# An antibody Fv against an HMA domain-containing protein

An arginine stands on one helix of the target, an HMA domain-containing protein, offering a long stem for packing and a charged tip for hydrogen bonds. Around it lie other basic residues, a few hydrophobic side chains and several loops.

Target sequence: MSRIYHVYALSDRLKAKRIEGEIAKVDGVKDIRISEDLNEMNIEVDTGKISAVMERVVNICSRISYGCEVKYKFI

Starting Fv: VH: EVQLQQSGAELVRPGASVKLSCKASGYTFTDSNIHWVKQTPVHGLEWIGAIDPELGSTVYNQKFKGKATLTADISSTTAYMELRSLTSEDSAVYFCISLIYFEENDYWGQGTTLTVSS VL: DIVMTQSPSSLAVSAGEKVTLSCKSSQSLVLKSNGINALAWYQQKPGLSPTLLIYWGSKRLSGVPDRFTGSGSGTDFTLTITSVQAEDLAVYYCKQDLDLATFGGGTKLEIK

Co-folded model of the target and the binder:
């Protein structure tokens, strides 16, 4: 299943690439992409794993980019 | 203690290439991005580009594409910048800079003076 | 490319005086996601490497004396030194990192 998140406090393209690379290694992630403007993140996750994956995603973002947060995008 | 030790001064002829080094110590090298900056009296500080040592991914100032190539060696915790097709315009002091993930500060090397003369 | 313009290019003041240094960008440096300014100030003392003083426009790095104050927002930024000391002899640079990175031309501060 795919989910889109708002990304906050991310402006560095190398950090964004590093975040993508680390998230791609998380068990249950099928695909990960941060938008070119660095404001959105699209994650495809195995059924039933979204909660565990997002805990890891939050930790990865904050570790690599100080103050970086992700919030679910309501459409 | 975080330290970046840059290679010594270089005197080279026009048309040659040079590879400058930046040895990092005192922190986990792969938890950082390494940036490079050129300093001249005329232009002041100019950002050249940056590298993620873990991924090898790079971004460059458009002005320095084709001039500069950034690489890194994790096993020796050393970042490199190669400057090709040297001209007198490349004569400058070059700094490497470590932006360590959890830290607000950045750490600068001592600078390497490059002189390109015929 | 975002152009950074600093003024004045140099100035000389007596110890204890207040100085203000200007940095202007060709585009707003506000990061839309959280409203912070992608602007830093650096000090370079003679013969040394630059050191970071201020980031996010106004946040003082730990250990920097409180006589150094960053202010401003968007395109207009100021570094203020409220009681200049002899050790403040340096060139001061602003830097944007909203889109890649660009430094200003620098301001040379001399102490009479």
């Amino acid at each position: 299943m795919s989910r889109i998140y708002h990304v906050y406090a991310l402006s560095d393209r190398l950090k964004a690439k590093r975040i993508e690379g680390e998230i791609a290694k998380v068990d249950g992630v099928k695909d990960i992409r941060i938008s070119e403007d660095l404001n959105e993140m699209n994650i495809e996750v195995d059924t039933g794993k979204i909660s565990a994956v997002m805990e890891r995603v939050v930790n990865i973002c904050s570790r690599i980019s100080y103050g970086c947060e992700v919030k679910y995008k309501f459409i | 203690e975080v330290q970046l030790q840059q290679s010594g001064a270089e005197l080279v002829r026009p048309g040659a290439s040079v590879k400058l080094s930046c040895k990092a110590s005192g922190y986990t090298f792969t938890d950082s991005n390494i940036h490079w900056v050129k300093q001249t009296p005329v232009h002041g500080l100019e950002w050249i580009g940056a590298i993620d040592p873990e991924l090898g991914s790079t971004v460059y100032n458009q002005k320095f594409k084709g001039k500069a190539t950034l690489t890194a060696d994790i096993s020796s915790t050393t970042a490199y910048m190669e400057l090709r097709s040297l001209t007198s315009e490349d004569s400058a002091v070059y700094f490497c800079i470590s932006l360590i993930y959890f830290e607000e500060n950045d750490y600068w090397g001592q600078g390497t003076t490059l002189t390109v003369s015929s | 490319d975002i152009v950074m313009t600093q003024s004045p290019s140099s100035l000389a003041v007596s110890a204890g005086e207040k100085v203000t240094l200007s940095c202007k960008s060709s585009q707003s440096l506000v990061l839309k996601s959280n409203g912070i300014n992608a602007l830093a100030w650096y000090q370079q003392k003679p013969g040394l490497s630059p050191t970071l003083l201020i980031y996010w426009g106004s946040k003082r790095l730990s250990g920097v004396p409180d006589r150094f104050t960053g202010s401003g927002s968007g395109t207009d930024f100021t570094l203020t030194i409220t009681s200049v000391q002899a050790e403040d002899l340096a060139v001061y640079y602003c830097k944007q990192d909203l889109d890649l990175a660009t430094f200003g031309g620098g301001t040379k501060l001399e102490i009479k």

Structures and outcomes alike are computed predictions, with no assay behind them. Binder residues carry HC or LC for the heavy or light chain, and residues without a prefix belong to the target. Numbering runs sequentially along each chain. Each mutant is made from the running best and compared with it, beginning with the starting Fv.

## The heavy chain around Arg18

HC D52Y + Y101Q is computed to be strongly unfavorable. In the starting design, HC Asp52 in CDR-H2 forms a salt bridge with Arg18. HC Tyr101 in CDR-H3 hydrogen-bonds to the same arginine and lies against it, Lys15 and Ile64. The mutant cannot be placed reliably on the target. Removing both the countercharge and the ring is a plausible cause, though their shares cannot be separated.

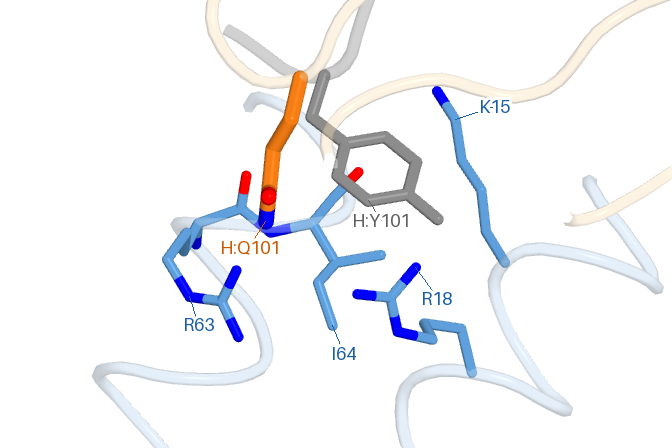
HC Y101Q, overlaid on the earlier pose, is shown with Lys15, Arg18, Arg63 and Ile64 (old side chain gray, new one orange, target residues blue). Each close-up shows one of several predicted models, with close polar atoms joined by dashes; a bond that most other predictions lack is treated as absent in the text.

On its own, HC E54R is computed to be very unfavorable. HC Glu54 rests against Arg18, close to the like charge of Glu22. An arginine could in principle pair with Glu22, but no dependable pose emerges. Adding positive charge beside Arg18 and Lys25 probably costs more than that pairing could return.

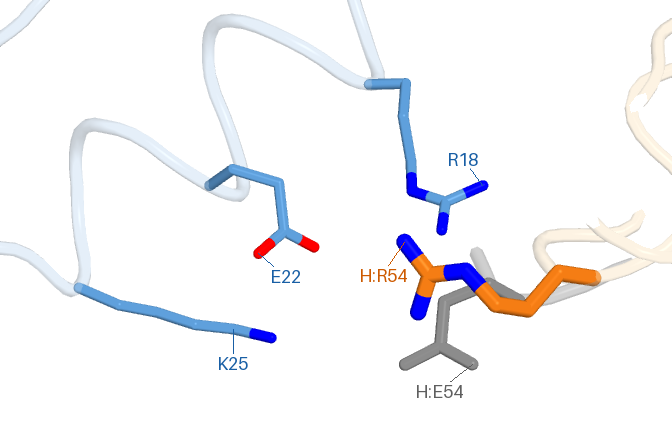
HC E54R is shown with Arg18, Glu22 and Lys25.

The computed effect of HC L55P + Y101K + LC L100V is severely unfavorable. HC Leu55 covers Lys17 and Arg18, while LC Leu100 in CDR-L3 only grazes Arg13. The mutant's placement is uncertain, so its contacts cannot be read. Proline may distort CDR-H2, and lysine brings positive charge to the basic site that held the tyrosine ring.

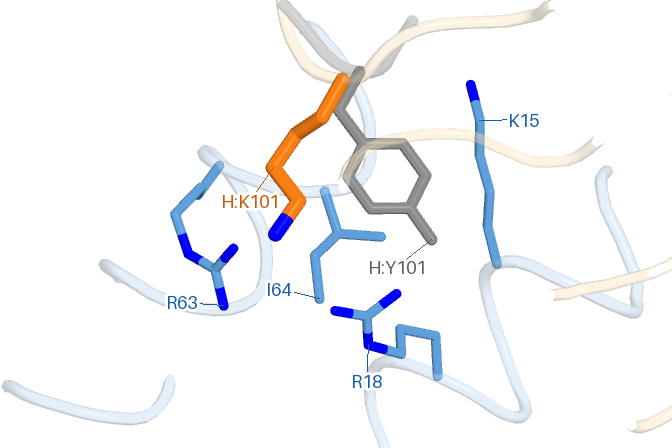
HC Y101K is overlaid on the earlier pose near Lys15, Arg18, Arg63 and Ile64.

HC Y101I is computed to be strongly unfavorable. With just this edit, the contacts to Lys15, Arg18 and Ile64 give way to an unreliable pose. Hydrophobicity alone is evidently not enough here: a short, branched side chain probably cannot span these residues as a flat ring does.

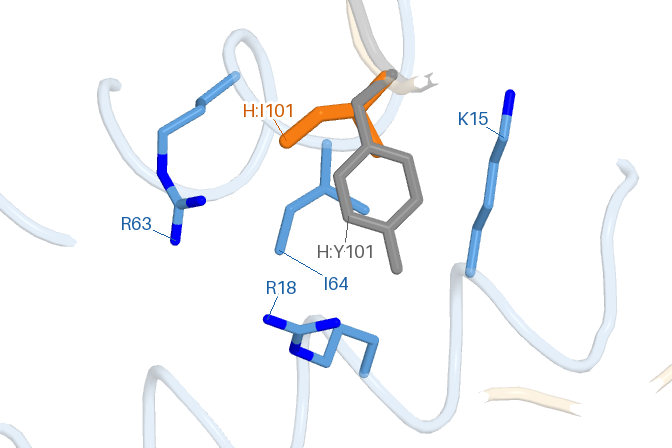
HC Y101I is overlaid on the earlier pose beside Lys15, Arg18, Arg63 and Ile64.

HC E54L + Y101F is computed to be favorable and becomes the running best. HC Leu54 stays against Arg18 without presenting an acid to Glu22. HC Phe101 gives up the hydrogen bond to Arg18 but preserves the ring's packing. Relief of repulsion is a likely source of the gain, and the hydroxyl appears dispensable in this pairing.

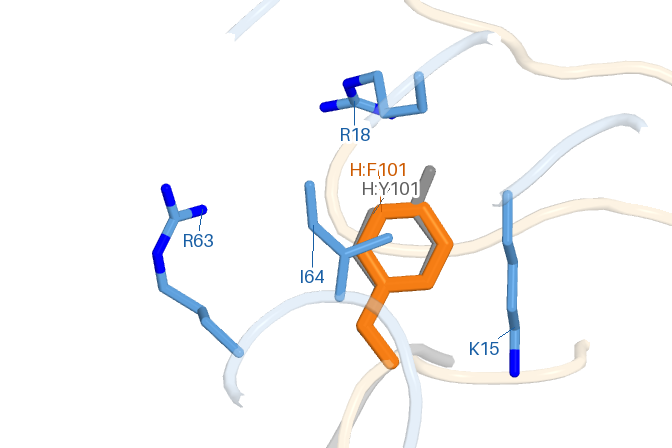
HC Y101F is shown with Lys15, Arg18, Arg63 and Ile64.

## The helix flank and the surrounding loops

HC L55Y + L99D gives a favorable computed change, and both edits are carried forward. HC Tyr55 shifts from the leucine's Lys17 and Arg18 contacts to lie over Arg18 and Gly21, where the lack of a side chain leaves room for a ring. It hydrogen-bonds to the backbone of Gly21 and Glu22 and to the side chains of Glu22 and Lys25. In CDR-H3, HC Asp99 replaces a leucine that had no lasting contact and forms a salt bridge with Lys15, despite the nearby Asp12. Either edit could account for the gain.

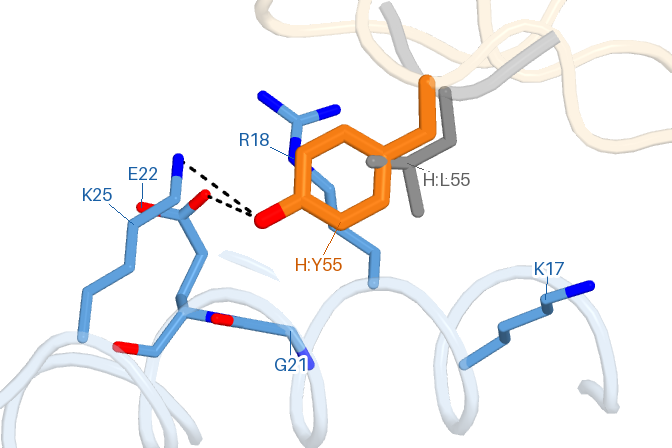
HC L55Y is shown with Lys17, Arg18, Gly21, Glu22 and Lys25.

For HC F101Y + E104P + LC N34S, the computed effect is favorable, making this mutant the running best. HC Tyr101 restores the hydrogen bond to Arg18. HC Pro104 meets Tyr66 as the glutamate did and may stiffen the loop. In CDR-L1, LC Ser34 settles against Tyr8, which the asparagine only brushed. Neighboring LC Ser33 trades its bond to the Ala9 backbone for bonds to Asn39 and the Val7 backbone, while HC Tyr55 releases Lys25. No single edit can be credited.

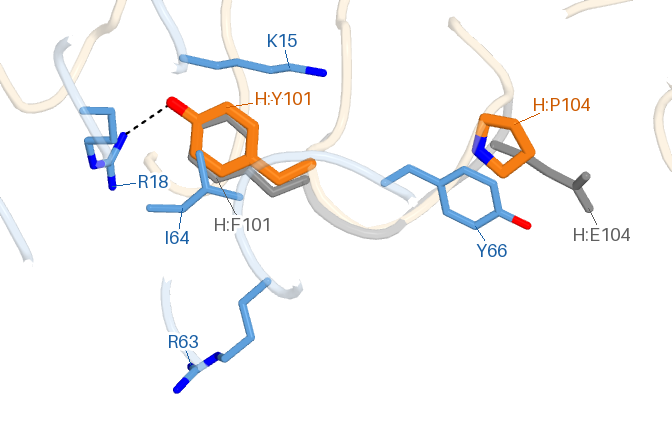
HC F101Y + E104P is shown with Lys15, Arg18, Arg63, Ile64 and Tyr66.

LC L98Y is computed to be favorable and is kept. Both leucine and tyrosine make only glancing contact with Ser11, so direct packing does not explain the result. The effect may pass through CDR-L1, where LC Ser33 leaves Val7 and switches to the backbone of Asn39, and the LC Lys32 backbone also bonds to Asn39.

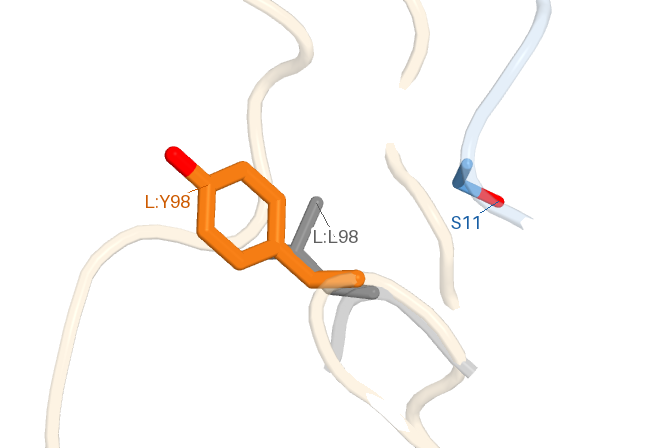
LC L98Y is shown beside Ser11.

The pair HC F102G + LC S33G is computed to be favorable and joins the running best. HC Phe102 leans on Arg63, whereas the glycine makes backbone-to-backbone hydrogen bonds with Arg63 and Ile64. Removing the ring apparently lets CDR-H3 approach the end of that helix. LC Tyr55, a framework residue, also gains a hydrogen bond to Tyr66. LC Gly33 retains little contact with Tyr8, and CDR-L1 loses its bonds to Asn39. The heavy-chain edit is the more obvious explanation, but it is not tested alone.

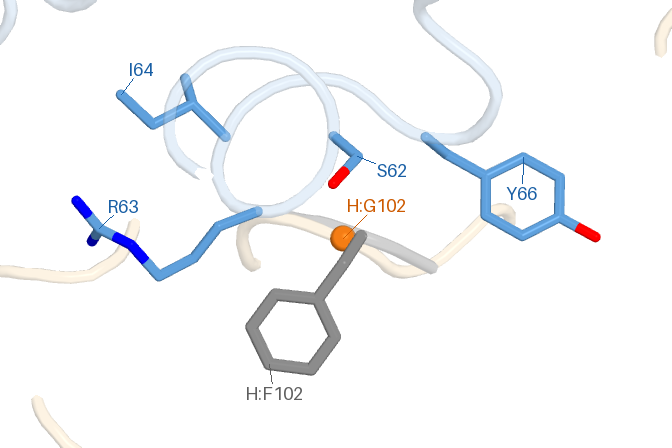
HC F102G is shown with Ser62, Arg63, Ile64 and Tyr66.

## The Lys15 and Leu14 surface and its borders

HC Y101K + LC L31I + D97N is computed to be strongly unfavorable. HC Lys101 still reaches Arg18 and Ile64, but it loses the Lys15 contact and replaces a hydrogen bond to Arg18 with a like-charge encounter. LC Ile31 keeps Ser11 and drops Ala9, and LC Asn97 preserves the backbone bond to Ser11. The bond from LC Tyr55 to Tyr66 disappears. The lysine is the leading suspect.

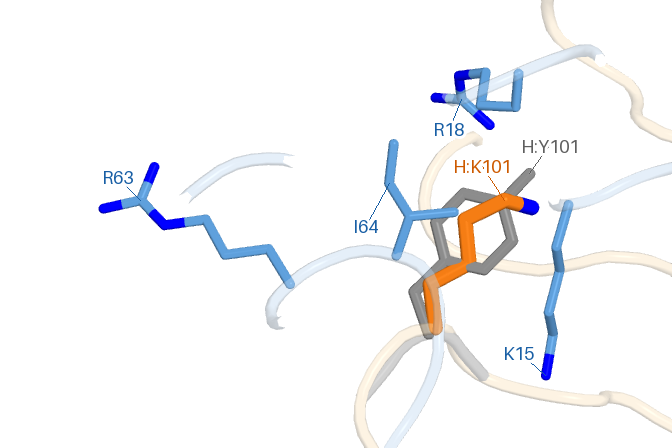
HC Y101K is shown with Lys15, Arg18, Arg63 and Ile64.

HC L54V + V59I + LC D97Y is computed to be about neutral, so the running best stands. HC Val54 still meets Arg18, and HC Ile59 adds Arg13 to the Leu14 contact. LC Tyr97 keeps the bond to Ser11, which uses the binder's backbone and so need not depend on the side chain. Elsewhere, LC Trp56 gains Gly67 and HC Asp52 loses its packing against Arg18.

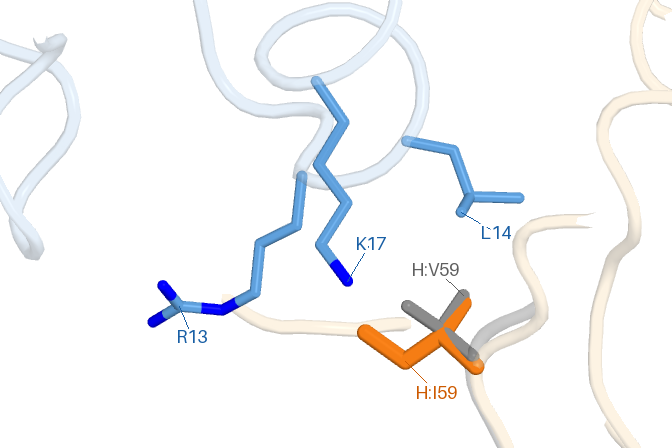
HC V59I is shown with Arg13, Leu14 and Lys17.

A large unfavorable change is computed for HC N33D + Y55N + LC K32R. HC Asp33 remains against Leu14 and gains a salt bridge with Lys15, but it puts another acid near Asp12. HC Asn55 scarcely reaches Arg18 and forfeits the tyrosine's contacts with Gly21 and Glu22. LC Arg32 slips from Asn39, and HC Gly102 loses its bond to Ile64. The new salt bridge evidently cannot offset these losses.

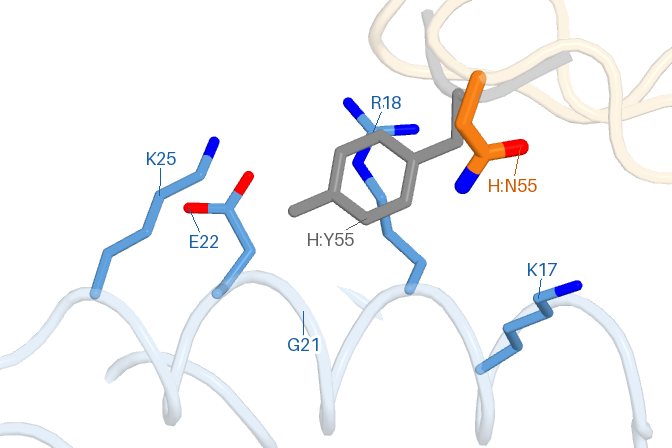
HC Y55N is shown with Lys17, Arg18, Gly21, Glu22 and Lys25.

HC D31S makes essentially no computed difference and is not kept. HC Asp31 in CDR-H1 pairs with Arg63 in the starting design, but in the running best it merely skims Arg18. Serine makes no persistent contact, and little seems to have been at stake.

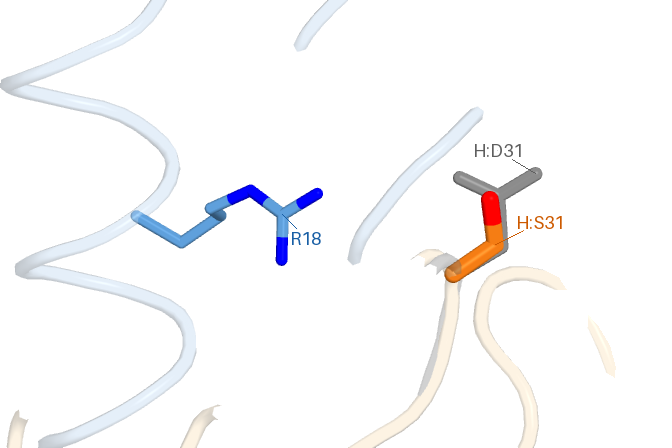
HC D31S is shown near Arg18.

## CDR-H2 and the rim of the site

HC D52S + Y55W is computed to be unfavorable. HC Ser52 loses the salt bridge to Arg18 and most of the contact with Leu14. HC Trp55 covers Lys17, Arg18 and Gly21 but makes none of the tyrosine's hydrogen bonds. HC Tyr101 also loses its bond to Arg18. Although HC Asp31 now pairs with the arginine and LC Trp56 reaches Gly67, these contacts seem poor substitutes.

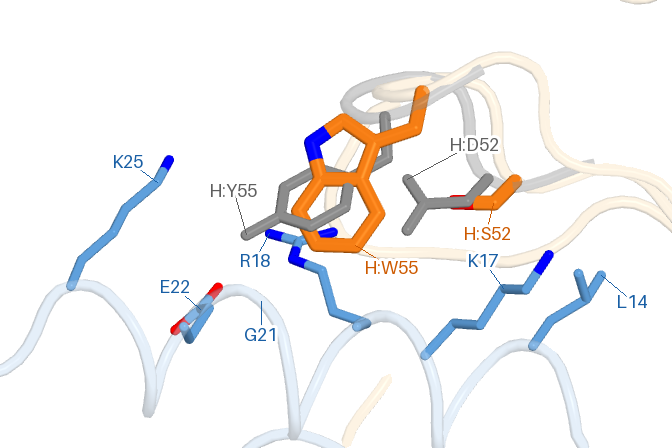
HC D52S + Y55W is shown with Leu14, Lys17, Arg18, Gly21, Glu22 and Lys25.

The computed outcome of HC I51P + L54V is very unfavorable. HC Val54 maintains the Arg18 contact, while HC Pro51 loses the isoleucine's faint contact with Leu14. New polar contacts reach Arg18, Lys25 and Arg63, but HC Asn33 leaves Leu14, HC Gly102 leaves Ile64 and LC Leu31 leaves Ala9. Since the valine was tolerated in an earlier combination, the likelier cause is proline disturbing the base of CDR-H2.

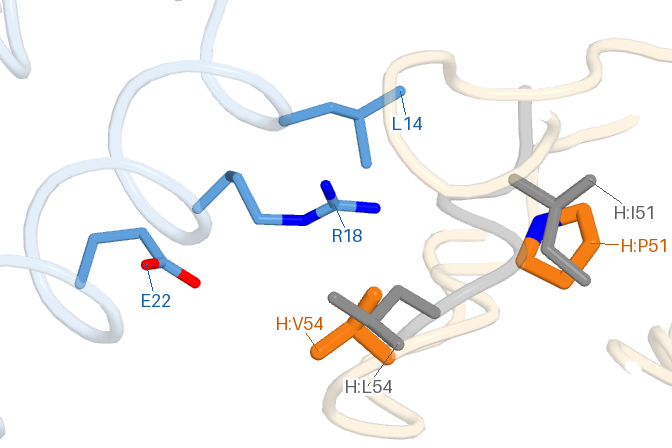
HC I51P + L54V is shown with Leu14, Arg18 and Glu22.

HC I51W + Y101E is computed to be markedly unfavorable, by a large margin. HC Trp51 remains marginal to Leu14. HC Glu101 keeps Ile64 and forms salt bridges with Arg18 and Arg63, but gives up the ring's packing on Lys15 and Arg18. CDR-H1 gains bonds to Arg18, while HC Gly102 loses Ile64 and LC Ile36 loses Ala9. Charge pairing may be no replacement for the ring, although the bulky tryptophan could also be responsible.

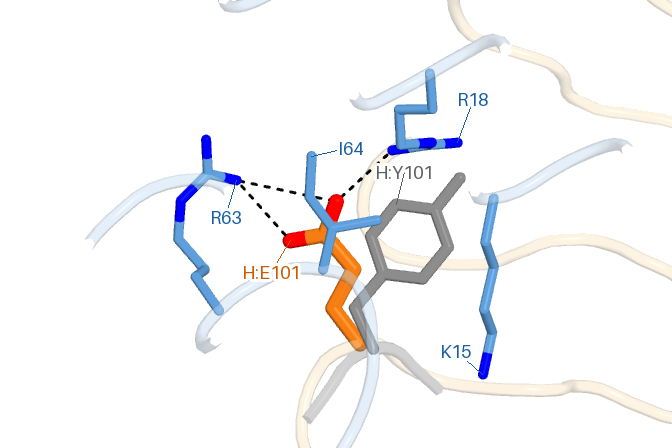
HC Y101E is shown with Lys15, Arg18, Arg63 and Ile64.

LC G33E + W56R is computed to be unfavorable. LC Glu33 contacts His6, Tyr8 and Asn39 and hydrogen-bonds to His6, well beyond the glycine's reach. In CDR-L2, however, LC Arg56 only grazes Ala9 and Tyr66, and the bond from LC Tyr55 to Tyr66 is lost. The tryptophan's aromatic packing on Tyr66 probably matters more than the added contacts at the rim.

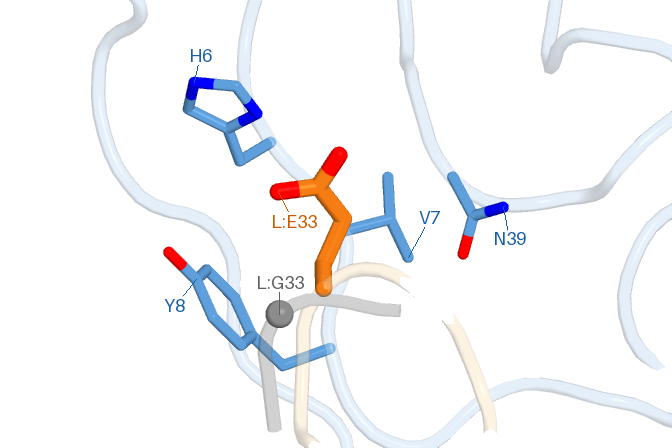
LC G33E is shown with His6, Val7, Tyr8 and Asn39.

With HC D31G + T58V, the computed effect is neutral and the running best is retained. HC Gly31 drops the slight contact with Arg18, and HC Val58 is as peripheral to Leu14 as the threonine. HC Asp52 loses its packing against Arg18, with no evident net cost.

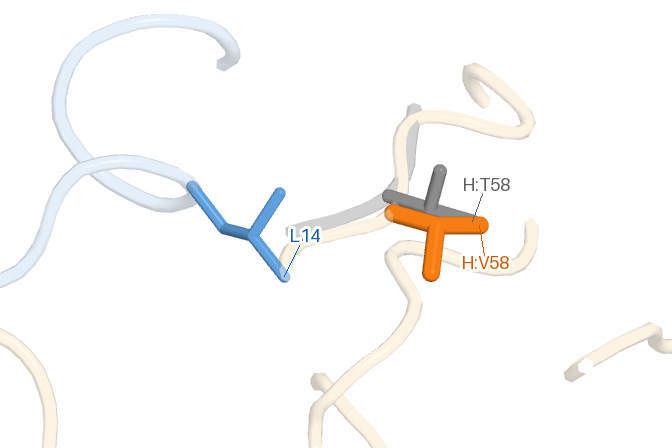
HC T58V is shown near Leu14.

## The interface as a whole

The overall best is the mutant that introduced the glycines at HC 102 and LC 33. It carries HC E54L + L55Y + L99D + F102G + E104P and LC S33G + N34S + L98Y. Its pose is confidently modelled, and it is computed to be far more favorable than the start.

Final Fv: VH: EVQLQQSGAELVRPGASVKLSCKASGYTFTDSNIHWVKQTPVHGLEWIGAIDPLYGSTVYNQKFKGKATLTADISSTTAYMELRSLTSEDSAVYFCISDIYGEPNDYWGQGTTLTVSS VL: DIVMTQSPSSLAVSAGEKVTLSCKSSQSLVLKGSGINALAWYQQKPGLSPTLLIYWGSKRLSGVPDRFTGSGSGTDFTLTITSVQAEDLAVYYCKQDYDLATFGGGTKLEIK

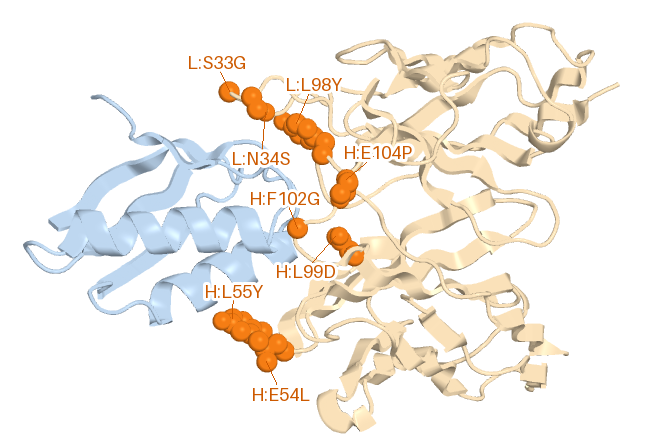
The final complex shows the target in pale blue and the binder in pale orange, with side chains that differ from the start as orange spheres.

The predictions favor a binder that encloses Arg18 with an acid at HC 52, a modest nonpolar side chain at HC 54 and an aromatic ring at HC 101, preferably tyrosine in this setting. They also favor tyrosine at HC 55, lying over Gly21 and bonding to Glu22, an aspartate at HC 99 for Lys15, and glycine at HC 102 for backbone pairing with Arg63 and Ile64. On the light chain, Tyr55 and Trp56 hold Tyr66, Tyr98 helps for unclear reasons, and LC Asp99 pairs with Arg13. HC 31, 58 and 59 and LC 97 appear tolerant of the substitutions tried.

The predictions disfavor positive charge beside Arg18, nonaromatic residues at HC 101, proline at HC 51 or 55, and loss of the aromatic contact with Tyr66. Most of these preferences are inferred from combined edits. Together they suggest that this basic surface rewards a well-placed acid, but not one gained at the expense of ring packing or backbone hydrogen bonds.